# A nanobody against a DUF433 protein

The starting design is a nanobody modelled against the helical face of a DUF433 domain-containing protein from Planctomycetota. All structures and binding effects described here come from computation, not measurement.

Target: MTERITSDPQVCGGEPCIKGTRIPIRIILSHIAAGKDCATIVKQLPRIQKKDIIACLEYAAYLATEKSVL

Starting nanobody: QVQLQESGGGLVQAGGSLRLSCKASGITSSIILMTWYRQAPGKERELVALIYKGFPPHTVDSVKGRFTISRDNVQNTVYLEMNNLKPEDTAVYYCNALDIRSRLSYWGQGTQVTVSS

The two are predicted to dock like this:
């Protein structure tokens, strides 16, 4: 799992979030699914870095691996 | 129906190079995350590289500087350029397409890469 994502029960109720923020990766992925590029997302979520967005994509890729077995 | 076909695998000596191709057909969405995975015998399938429209290409640390992922949108083909290959890179390499909106994903059948010392 990437070092930029944390699942702390006291932050976002344990939902995976960008480390150092209270932003769930689910929110980042929804921006990506809406067709926004990296620059747009960083501009709209200024606490988020490009590396954080890449970490969200990496997380999504790992989840797809687990679900594709099912 | 989405179909992915990998090619370009083979036997190569350590230090050598290979270019893998993943040709996609039947993709109707513009929000597809394309990834390369690999699986060595007795090990779990692991992420190698990913590419998504509008984002910088990304490779994992273990292959950083040696592997490069790229995409040809006209031919709907994703490439994995592998340089300075090591025996530990020996694995079946798989292409995956994930529709980020629908969360549906599709796998190719894989292509074998064998790196001899």
């Amino acid at each position: 799992m990437t070092e930029r994502i944390t699942s702390d029960p006291q932050v976002c109720g344990g939902e995976p979030c960008i480390k150092g923020t209270r932003i769930p990766i689910r929110i980042i992925l929804s921006h990506i699914a809406a067709g926004k590029d990296c620059a747009t997302i960083v501009k709209q979520l200024p606490r988020i870095q490009k590396k954080d967005i890449i970490a969200c994509l990496e997380y999504a890729a790992y989840l797809a691996t687990e679900k594709s077995v099912l | 129906q989405v179909q992915l076909q990998e090619s370009g695998g083979g036997l190569v000596q350590a230090g050598g190079s290979l270019r893998l191709s993943c040709k996609a057909s039947g993709i109707t969405s513009s929000i597809i995350l394309m990834t390369w995975y690999r699986q060595a015998p007795g090990k779990e399938r692991e992420l190698v590289a990913l590419i998504y429209k509008g984002f910088p290409p990304h490779t994992v640390d273990s292959v950083k500087g040696r592997f490069t992922i790229s995409r040809d949108n006209v031919q709907n083909t994703v490439y994995l350029e592998m340089n300075n290959l090591k025996p530990e890179d020996t694995a079946v390499y798989y292409c995956n397409a994930l529709d980020i909106r629908s969360r549906l994903s599709y796998w190719g059948q894989g292509t074998q890469v064998t790196v001899s010392s």

Numbering is sequential along each chain and follows no antibody scheme.

The nanobody's CDR2 loop lays Leu50, Tyr52, Phe55 and His58 across a largely hydrophobic patch that includes the target's Ile32, Ile54 and Leu57, with Leu33 of CDR1 alongside. CDR3 covers the target's Ile32, Ala33, Ala60 and Ala64, while framework residues Tyr37, Leu47 and Trp107 rest on the helix running through the target's Glu58 to Thr65. The binder's Tyr37, Tyr52 and Arg101 form hydrogen bonds to the target's backbone.

Every substitution is in the nanobody. Each variant is built from and compared with the reference, meaning the best design so far.

## Where CDR1 and CDR3 meet the target

I31V with I100M is predicted to be favorable for binding. The binder's Ile31 only grazes the target's Ile32 and Ala33, and the smaller valine stays peripheral, also brushing the target's Gly35. Methionine at binder position 100 keeps the isoleucine's contact with the target's Ile32 but trades Ala33 for Ala60. Its longer, unbranched side chain may bridge the two helices more easily, although neither substitution is tested alone. Both enter the reference.

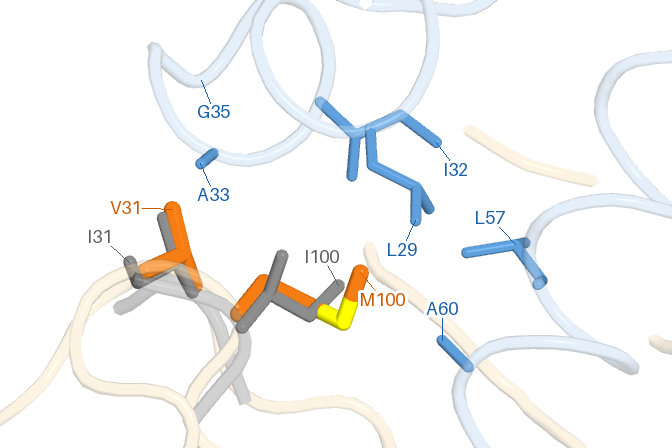
I31V and I100M near the target's Ile32, Ala33, Gly35 and Ala60, with old side chains in gray, new ones in orange and target residues in blue. Here and below, any dashes link polar atoms that lie close in one sampled model; only those that persist from model to model count as bonds in the text.

The M100L and R101G substitutions together reduce predicted affinity. Leucine still touches the target's Ile32 but lacks methionine's contact with Ala60. Glycine gives up the arginine's hydrogen bond to the backbone of the target's Ala33 and probably loosens the loop. The binder's Val31 settles against that alanine, apparently without making up for the losses. The reference is unchanged.

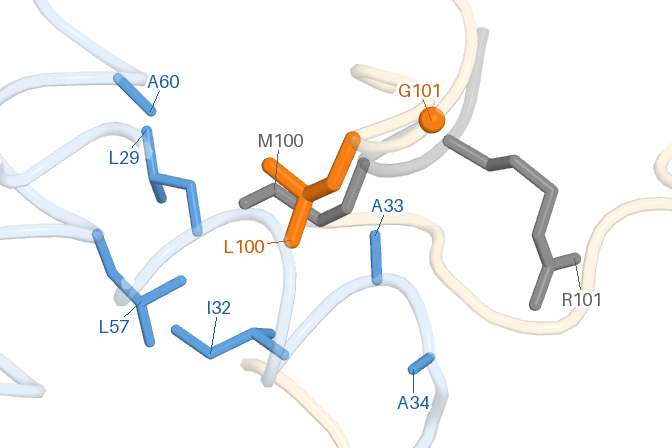
M100L and R101G beside the target's Ile32, Ala33 and Ala60.

If S105N is made, binding is likely to be comparable. The binder's serine skims the target's Ala64 and Ser68, whereas asparagine sits more firmly against Ala64. This small extra contact at the rim seems to be worth little by itself, and it is not carried forward.

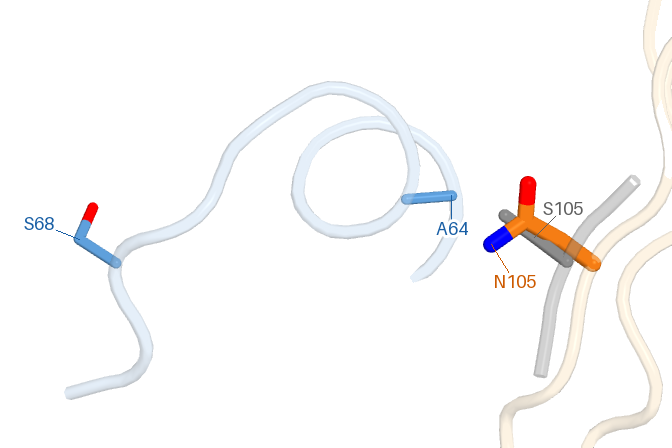
S105N next to the target's Ala64 and Ser68.

## CDR2 and its surroundings

With P56M and R103V, predicted engagement with the target fades. The binder's Pro56 lightly touches the target's Lys50 and Ile54, and methionine retains only the glancing contact with Ile54. Neither arginine nor valine at binder position 103 has a steady partner on the target. The contacts explain little here, though losing proline's rigidity could unsettle CDR2. Neither substitution is kept.

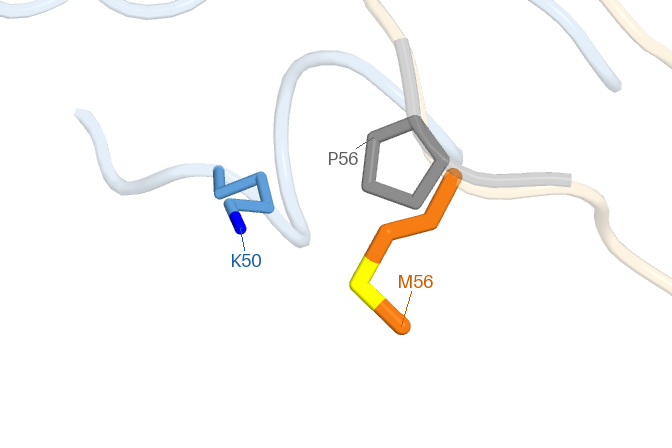
P56M near the target's Lys50.

L50R is an affinity-reducing change in the modelled complex. The binder's Leu50 lies against the target's Leu57 and Glu58. Arginine might seem a natural partner for that glutamate, yet it keeps only the contact with Leu57. Although the binder's Phe55 picks up the target's Ile32, its Tyr37, Leu47 and His58 lose their packing against the target's Ala61, Glu58 and Ile54, respectively. A long, charged side chain appears to disturb the surrounding fit, and leucine stays.

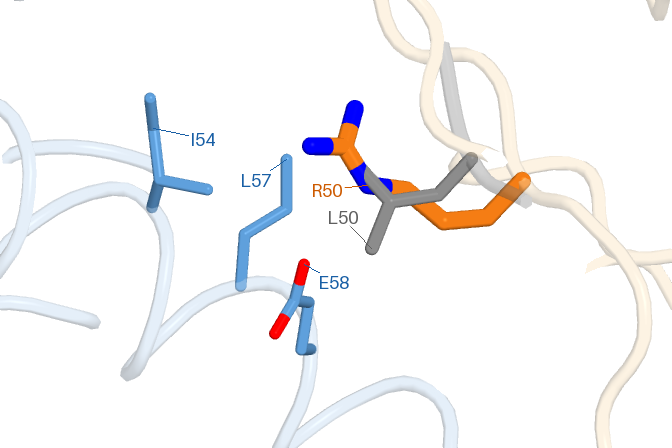
L50R among the target's Ile54, Leu57 and Glu58.

F55S has no appreciable effect on predicted binding. The binder's phenylalanine nestles among the target's Asp37, Cys38, Ile53, Ile54 and Leu57, while serine only brushes Cys38, Ile54 and Leu57. The contacts do not explain why losing so much packing costs so little, a reminder that a residue can touch a broad surface without being essential. The reference retains Phe55.

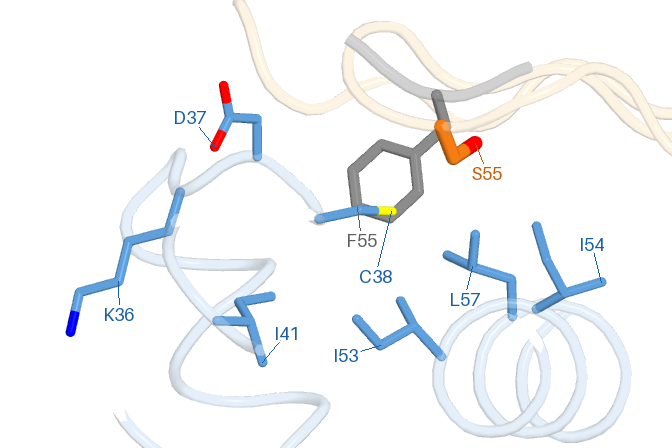
F55S amid the target's Asp37, Cys38, Ile53, Ile54 and Leu57.

The F55K and R103S substitutions sharply reduce predicted affinity. The variant has no reliable modelled position on the target, so its contacts cannot be read. Since serine is tolerated at binder position 55, loss of the ring is an unlikely explanation by itself. Lysine's charge may be unwelcome in this mostly nonpolar pocket, or the binder's Arg103 may matter despite lacking a steady contact. Both substitutions are dropped.

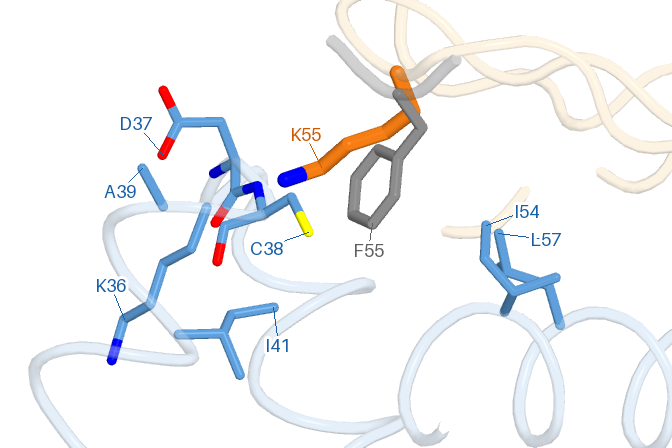
F55K laid onto the reference's pose, near the target's Asp37, Cys38, Ile54 and Leu57.

If L33T and L50R are made together, binding is likely to be much poorer. Both of the binder's leucines rest on the target's Leu57 in the reference, and without them no convincing complex emerges. L50R is already unfavorable alone, so the deeper drop suggests that the short, polar threonine further weakens the hydrophobic cover over that target leucine. The reference stands.

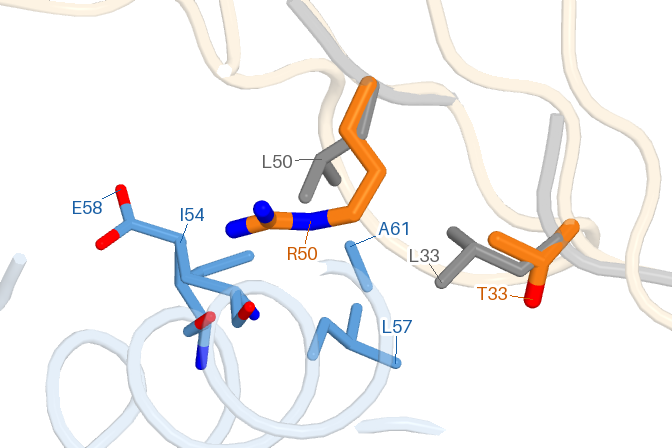
L33T and L50R superimposed on the reference's pose, around the target's Leu57, Glu58 and Ala61.

## The alanine-rich helix face and its neighbors

With L98Q and S105N, engagement with the target likely intensifies. The binder's Leu98 makes only nonpolar contact with the target's Ala60 and Ala64. Glutamine stays against Ala60 and adds a hydrogen bond to its backbone, while the binder's Asn105 and Trp107 now pack against the target's Ala64. Alanine's small side chain can leave the backbone within reach of an amide. Because S105N is neutral alone, glutamine probably drives the gain, though it may need the asparagine's help. Both join the reference.

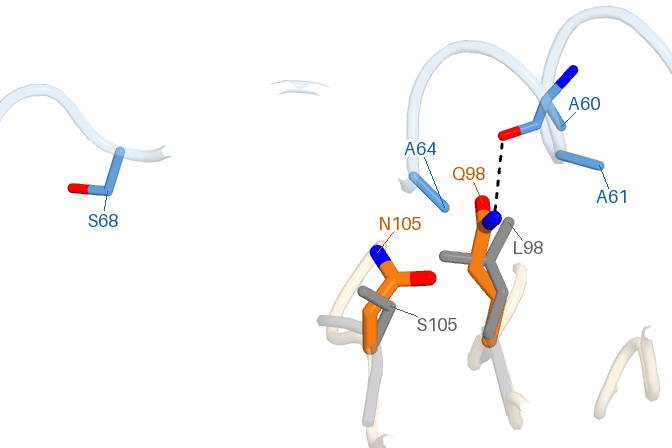
L98Q and S105N along the target's Ala60, Ala61, Ala64 and Ser68.

L33Y with T35Y is a strongly affinity-reducing change in the model. In the reference, the binder's Leu33 contacts the target's Leu57, and its Thr35 just reaches the target's Ala61. The variant cannot be placed with confidence. Two bulky rings may overfill the space against the helix, but their effects cannot be separated, and neither is retained.

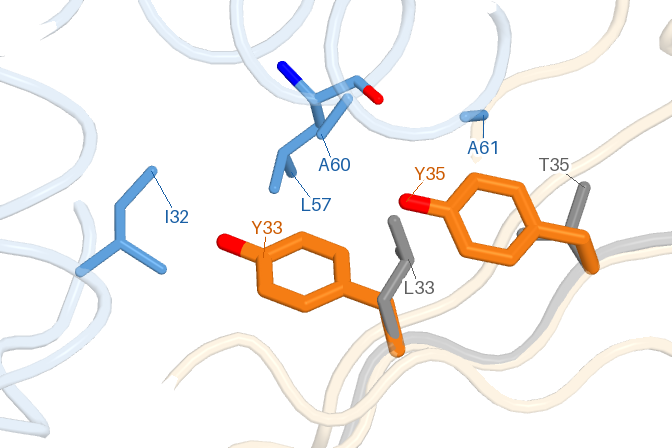
L33Y and T35Y laid onto the reference's pose, facing the target's Leu57, Ala60 and Ala61.

V31N with N105G is predicted to be unfavorable. Where the binder's valine made only light contact, asparagine forms a hydrogen bond to the backbone of the target's Ala33. The binder's Arg101, however, loses its own bond to that backbone, so one bond merely replaces another. Glycine gives up the contact with the target's Ala64, and the binder's Gln98 loses its packing on the target's Ala60. These losses seem to outweigh a new contact between the binder's Pro56 and the target's Ile54, and the variant is set aside.

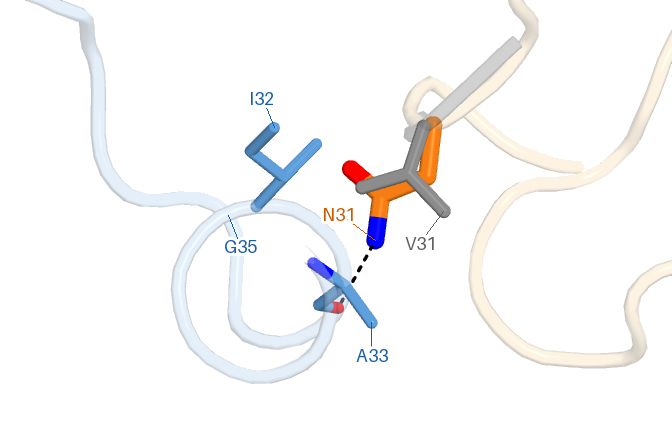
V31N beside the target's Ile32, Ala33 and Gly35.

The V31N and Q98L substitutions lower predicted affinity. Asparagine again bonds to the backbone of the target's Ala33, while leucine regains the target's Ala64 but cannot hydrogen-bond to Ala60. The binder's Leu47, Met100 and Trp107 also lose some packing. In CDR2, Gly54 gains a backbone hydrogen bond with the target's Cys38, and Phe55 reaches the target's Ile32 and Ile41. The net loss fits a useful role for the binder's Gln98, although Asn31 could share the blame. The reference keeps Val31 and Gln98.

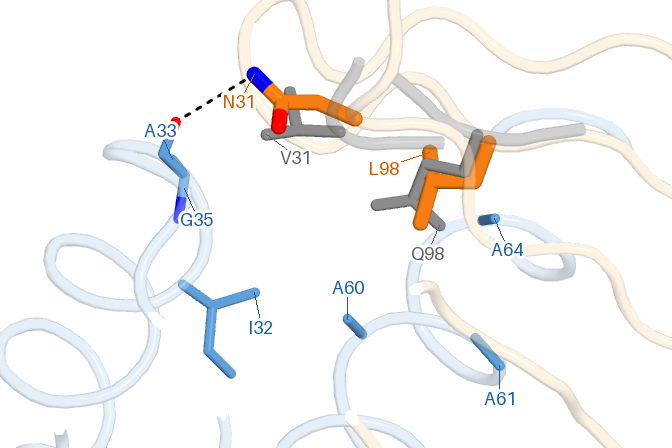
V31N and Q98L with the target's Ile32, Ala33, Ala60 and Ala64.

## The patch around the target's Leu57 and Ile32

If L50T and Q98M are made, binding is expected to be poorer. Threonine falls short of the target's Leu57 and Glu58, which the leucine covered, and only grazes Ala61. Methionine lies against the target's Ala60 and Ala64 without glutamine's hydrogen bond. The binder's Leu33 and Thr35 close in on the target's Ala61, and its Met100 on the target's Ala33, but this does not appear to compensate. Either substitution could be responsible, and neither is kept.

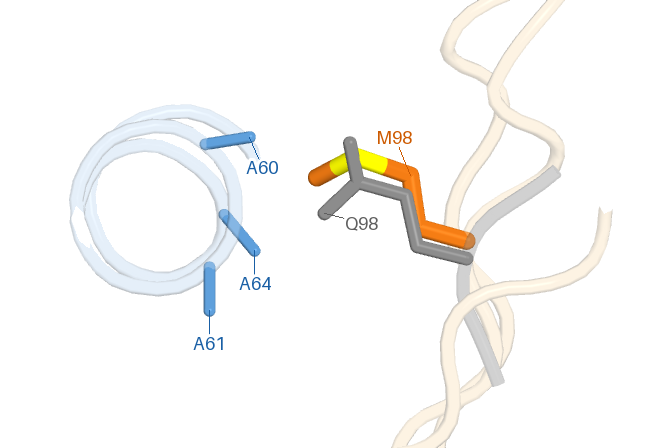
Q98M against the target's Ala60, Ala61 and Ala64.

With L50E and N105F, predicted engagement fades steeply. No dependable binding arrangement is found. In the reference's pose, glutamate would replace a hydrophobic contact with a negative charge beside the target's own Glu58, and phenylalanine would add bulk where asparagine meets the target's Ala64. Charge repulsion is a plausible cause, though crowding may contribute. The reference is unchanged.

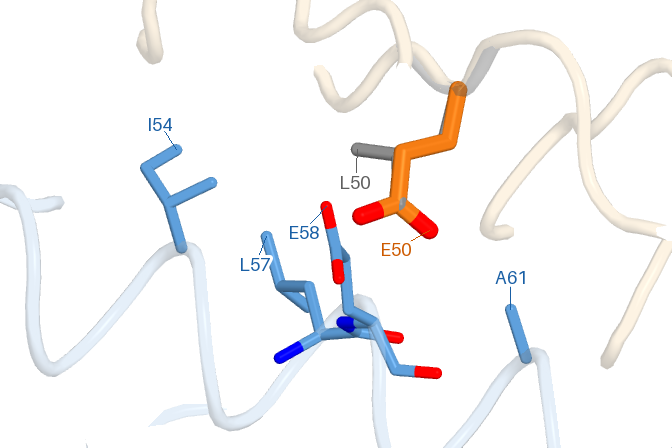
L50E superimposed on the reference's pose, near the target's Leu57 and Glu58.

L50Q with R103K is a strongly affinity-reducing change by prediction. Here too, the position of the nanobody on the target is uncertain. Lysine preserves the charge at a binder position with no steady contact, so suspicion falls mainly on glutamine, which would put a polar amide over the target's Leu57. Still, every variant that replaces the binder's Arg103 also fares worse, so that change cannot be cleared. Neither is adopted.

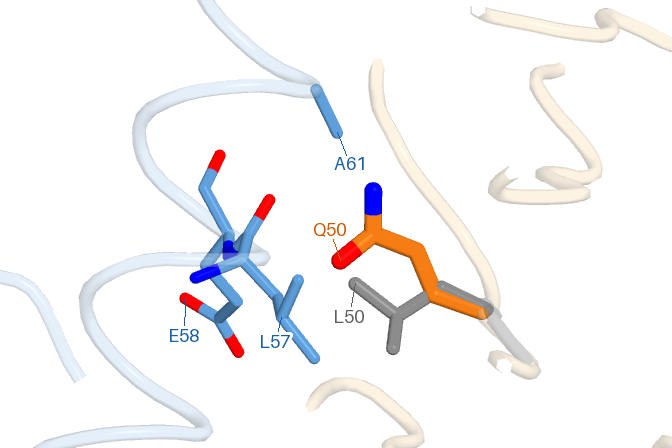
L50Q laid onto the reference's pose, near the target's Leu57, Glu58 and Ala61.

Y52M is predicted to be strongly favorable. The binder's tyrosine packs against the target's Ile32 and Leu57 and hydrogen-bonds to the backbone of Ile32. Methionine keeps only the packing on Ile32. Meanwhile, the binder's Gly54 forms a backbone-to-backbone hydrogen bond with the target's Cys38, and its Phe55 gains the target's Ile32 and Ile41. A slimmer, flexible side chain may let CDR2 seat more closely. The same gains appear in the unfavorable V31N and Q98L variant, however, so they do not guarantee improvement. Y52M enters the reference.

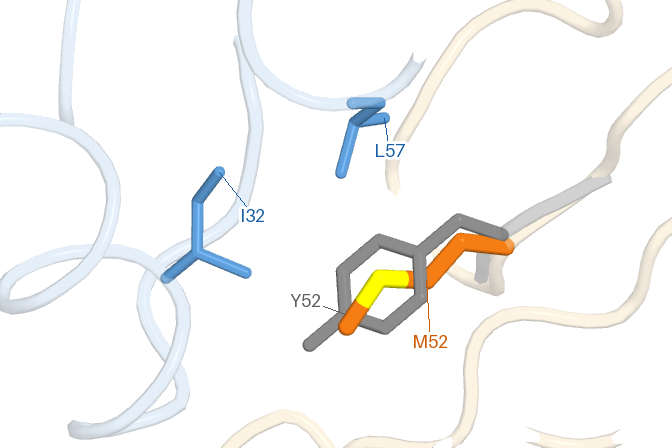
Y52M beside the target's Ile32 and Leu57.

## What the target asks of a binder

The best design carries I31V, Y52M, L98Q, I100M and S105N. It is predicted to bind far better than the starting design, and its interface is modelled with confidence.

Final nanobody: QVQLQESGGGLVQAGGSLRLSCKASGITSSVILMTWYRQAPGKERELVALIMKGFPPHTVDSVKGRFTISRDNVQNTVYLEMNNLKPEDTAVYYCNAQDMRSRLNYWGQGTQVTVSS

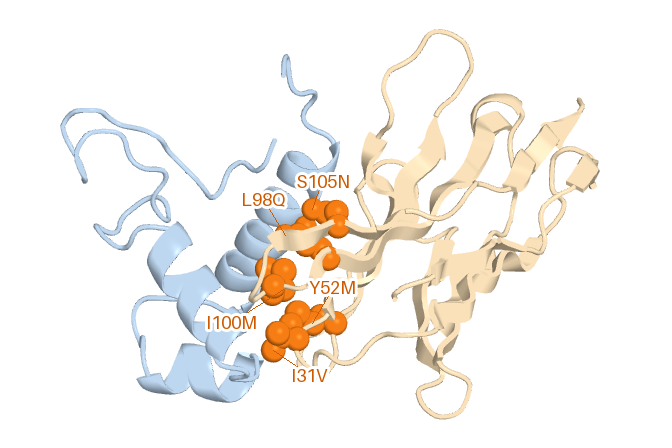
The whole final complex, with the target in pale blue, the nanobody in pale orange and side chains that differ from the start as orange spheres.

The predictions favor medium-sized hydrophobic side chains over the target's Leu57 and Ile32. In the binder, that means leucine at positions 33 and 50 and methionine at 52, with methionine at 100 and valine at 31 supported as a pair. The evidence is most direct at positions 50 and 52, where substitutions are tested alone. The binder's Phe55 fills the neighboring pocket, although serine does about as well in the design where it is tried.

Around this core, the predictions favor polar groups that reach the target's backbone: the binder's Gln98 to Ala60, Arg101 to Ala33 and Gly54 to Cys38. The binder's Asn105 and Trp107 cover the target's Ala64. Framework residues Tyr37, Leu47 and Trp107 line that helix throughout but are never varied, so their importance is untested.

The predictions argue most consistently against charged or polar side chains at binder position 50. With less certainty, because the substitutions come in pairs, they also disfavor tyrosines at 33 and 35, lysine at 55, asparagine at 31, and replacing the binder's Pro56 or Arg103. A hydrogen bond appears worthwhile only when it suits the surrounding packing, since the best design gains one through Gln98 and gives one up with Tyr52.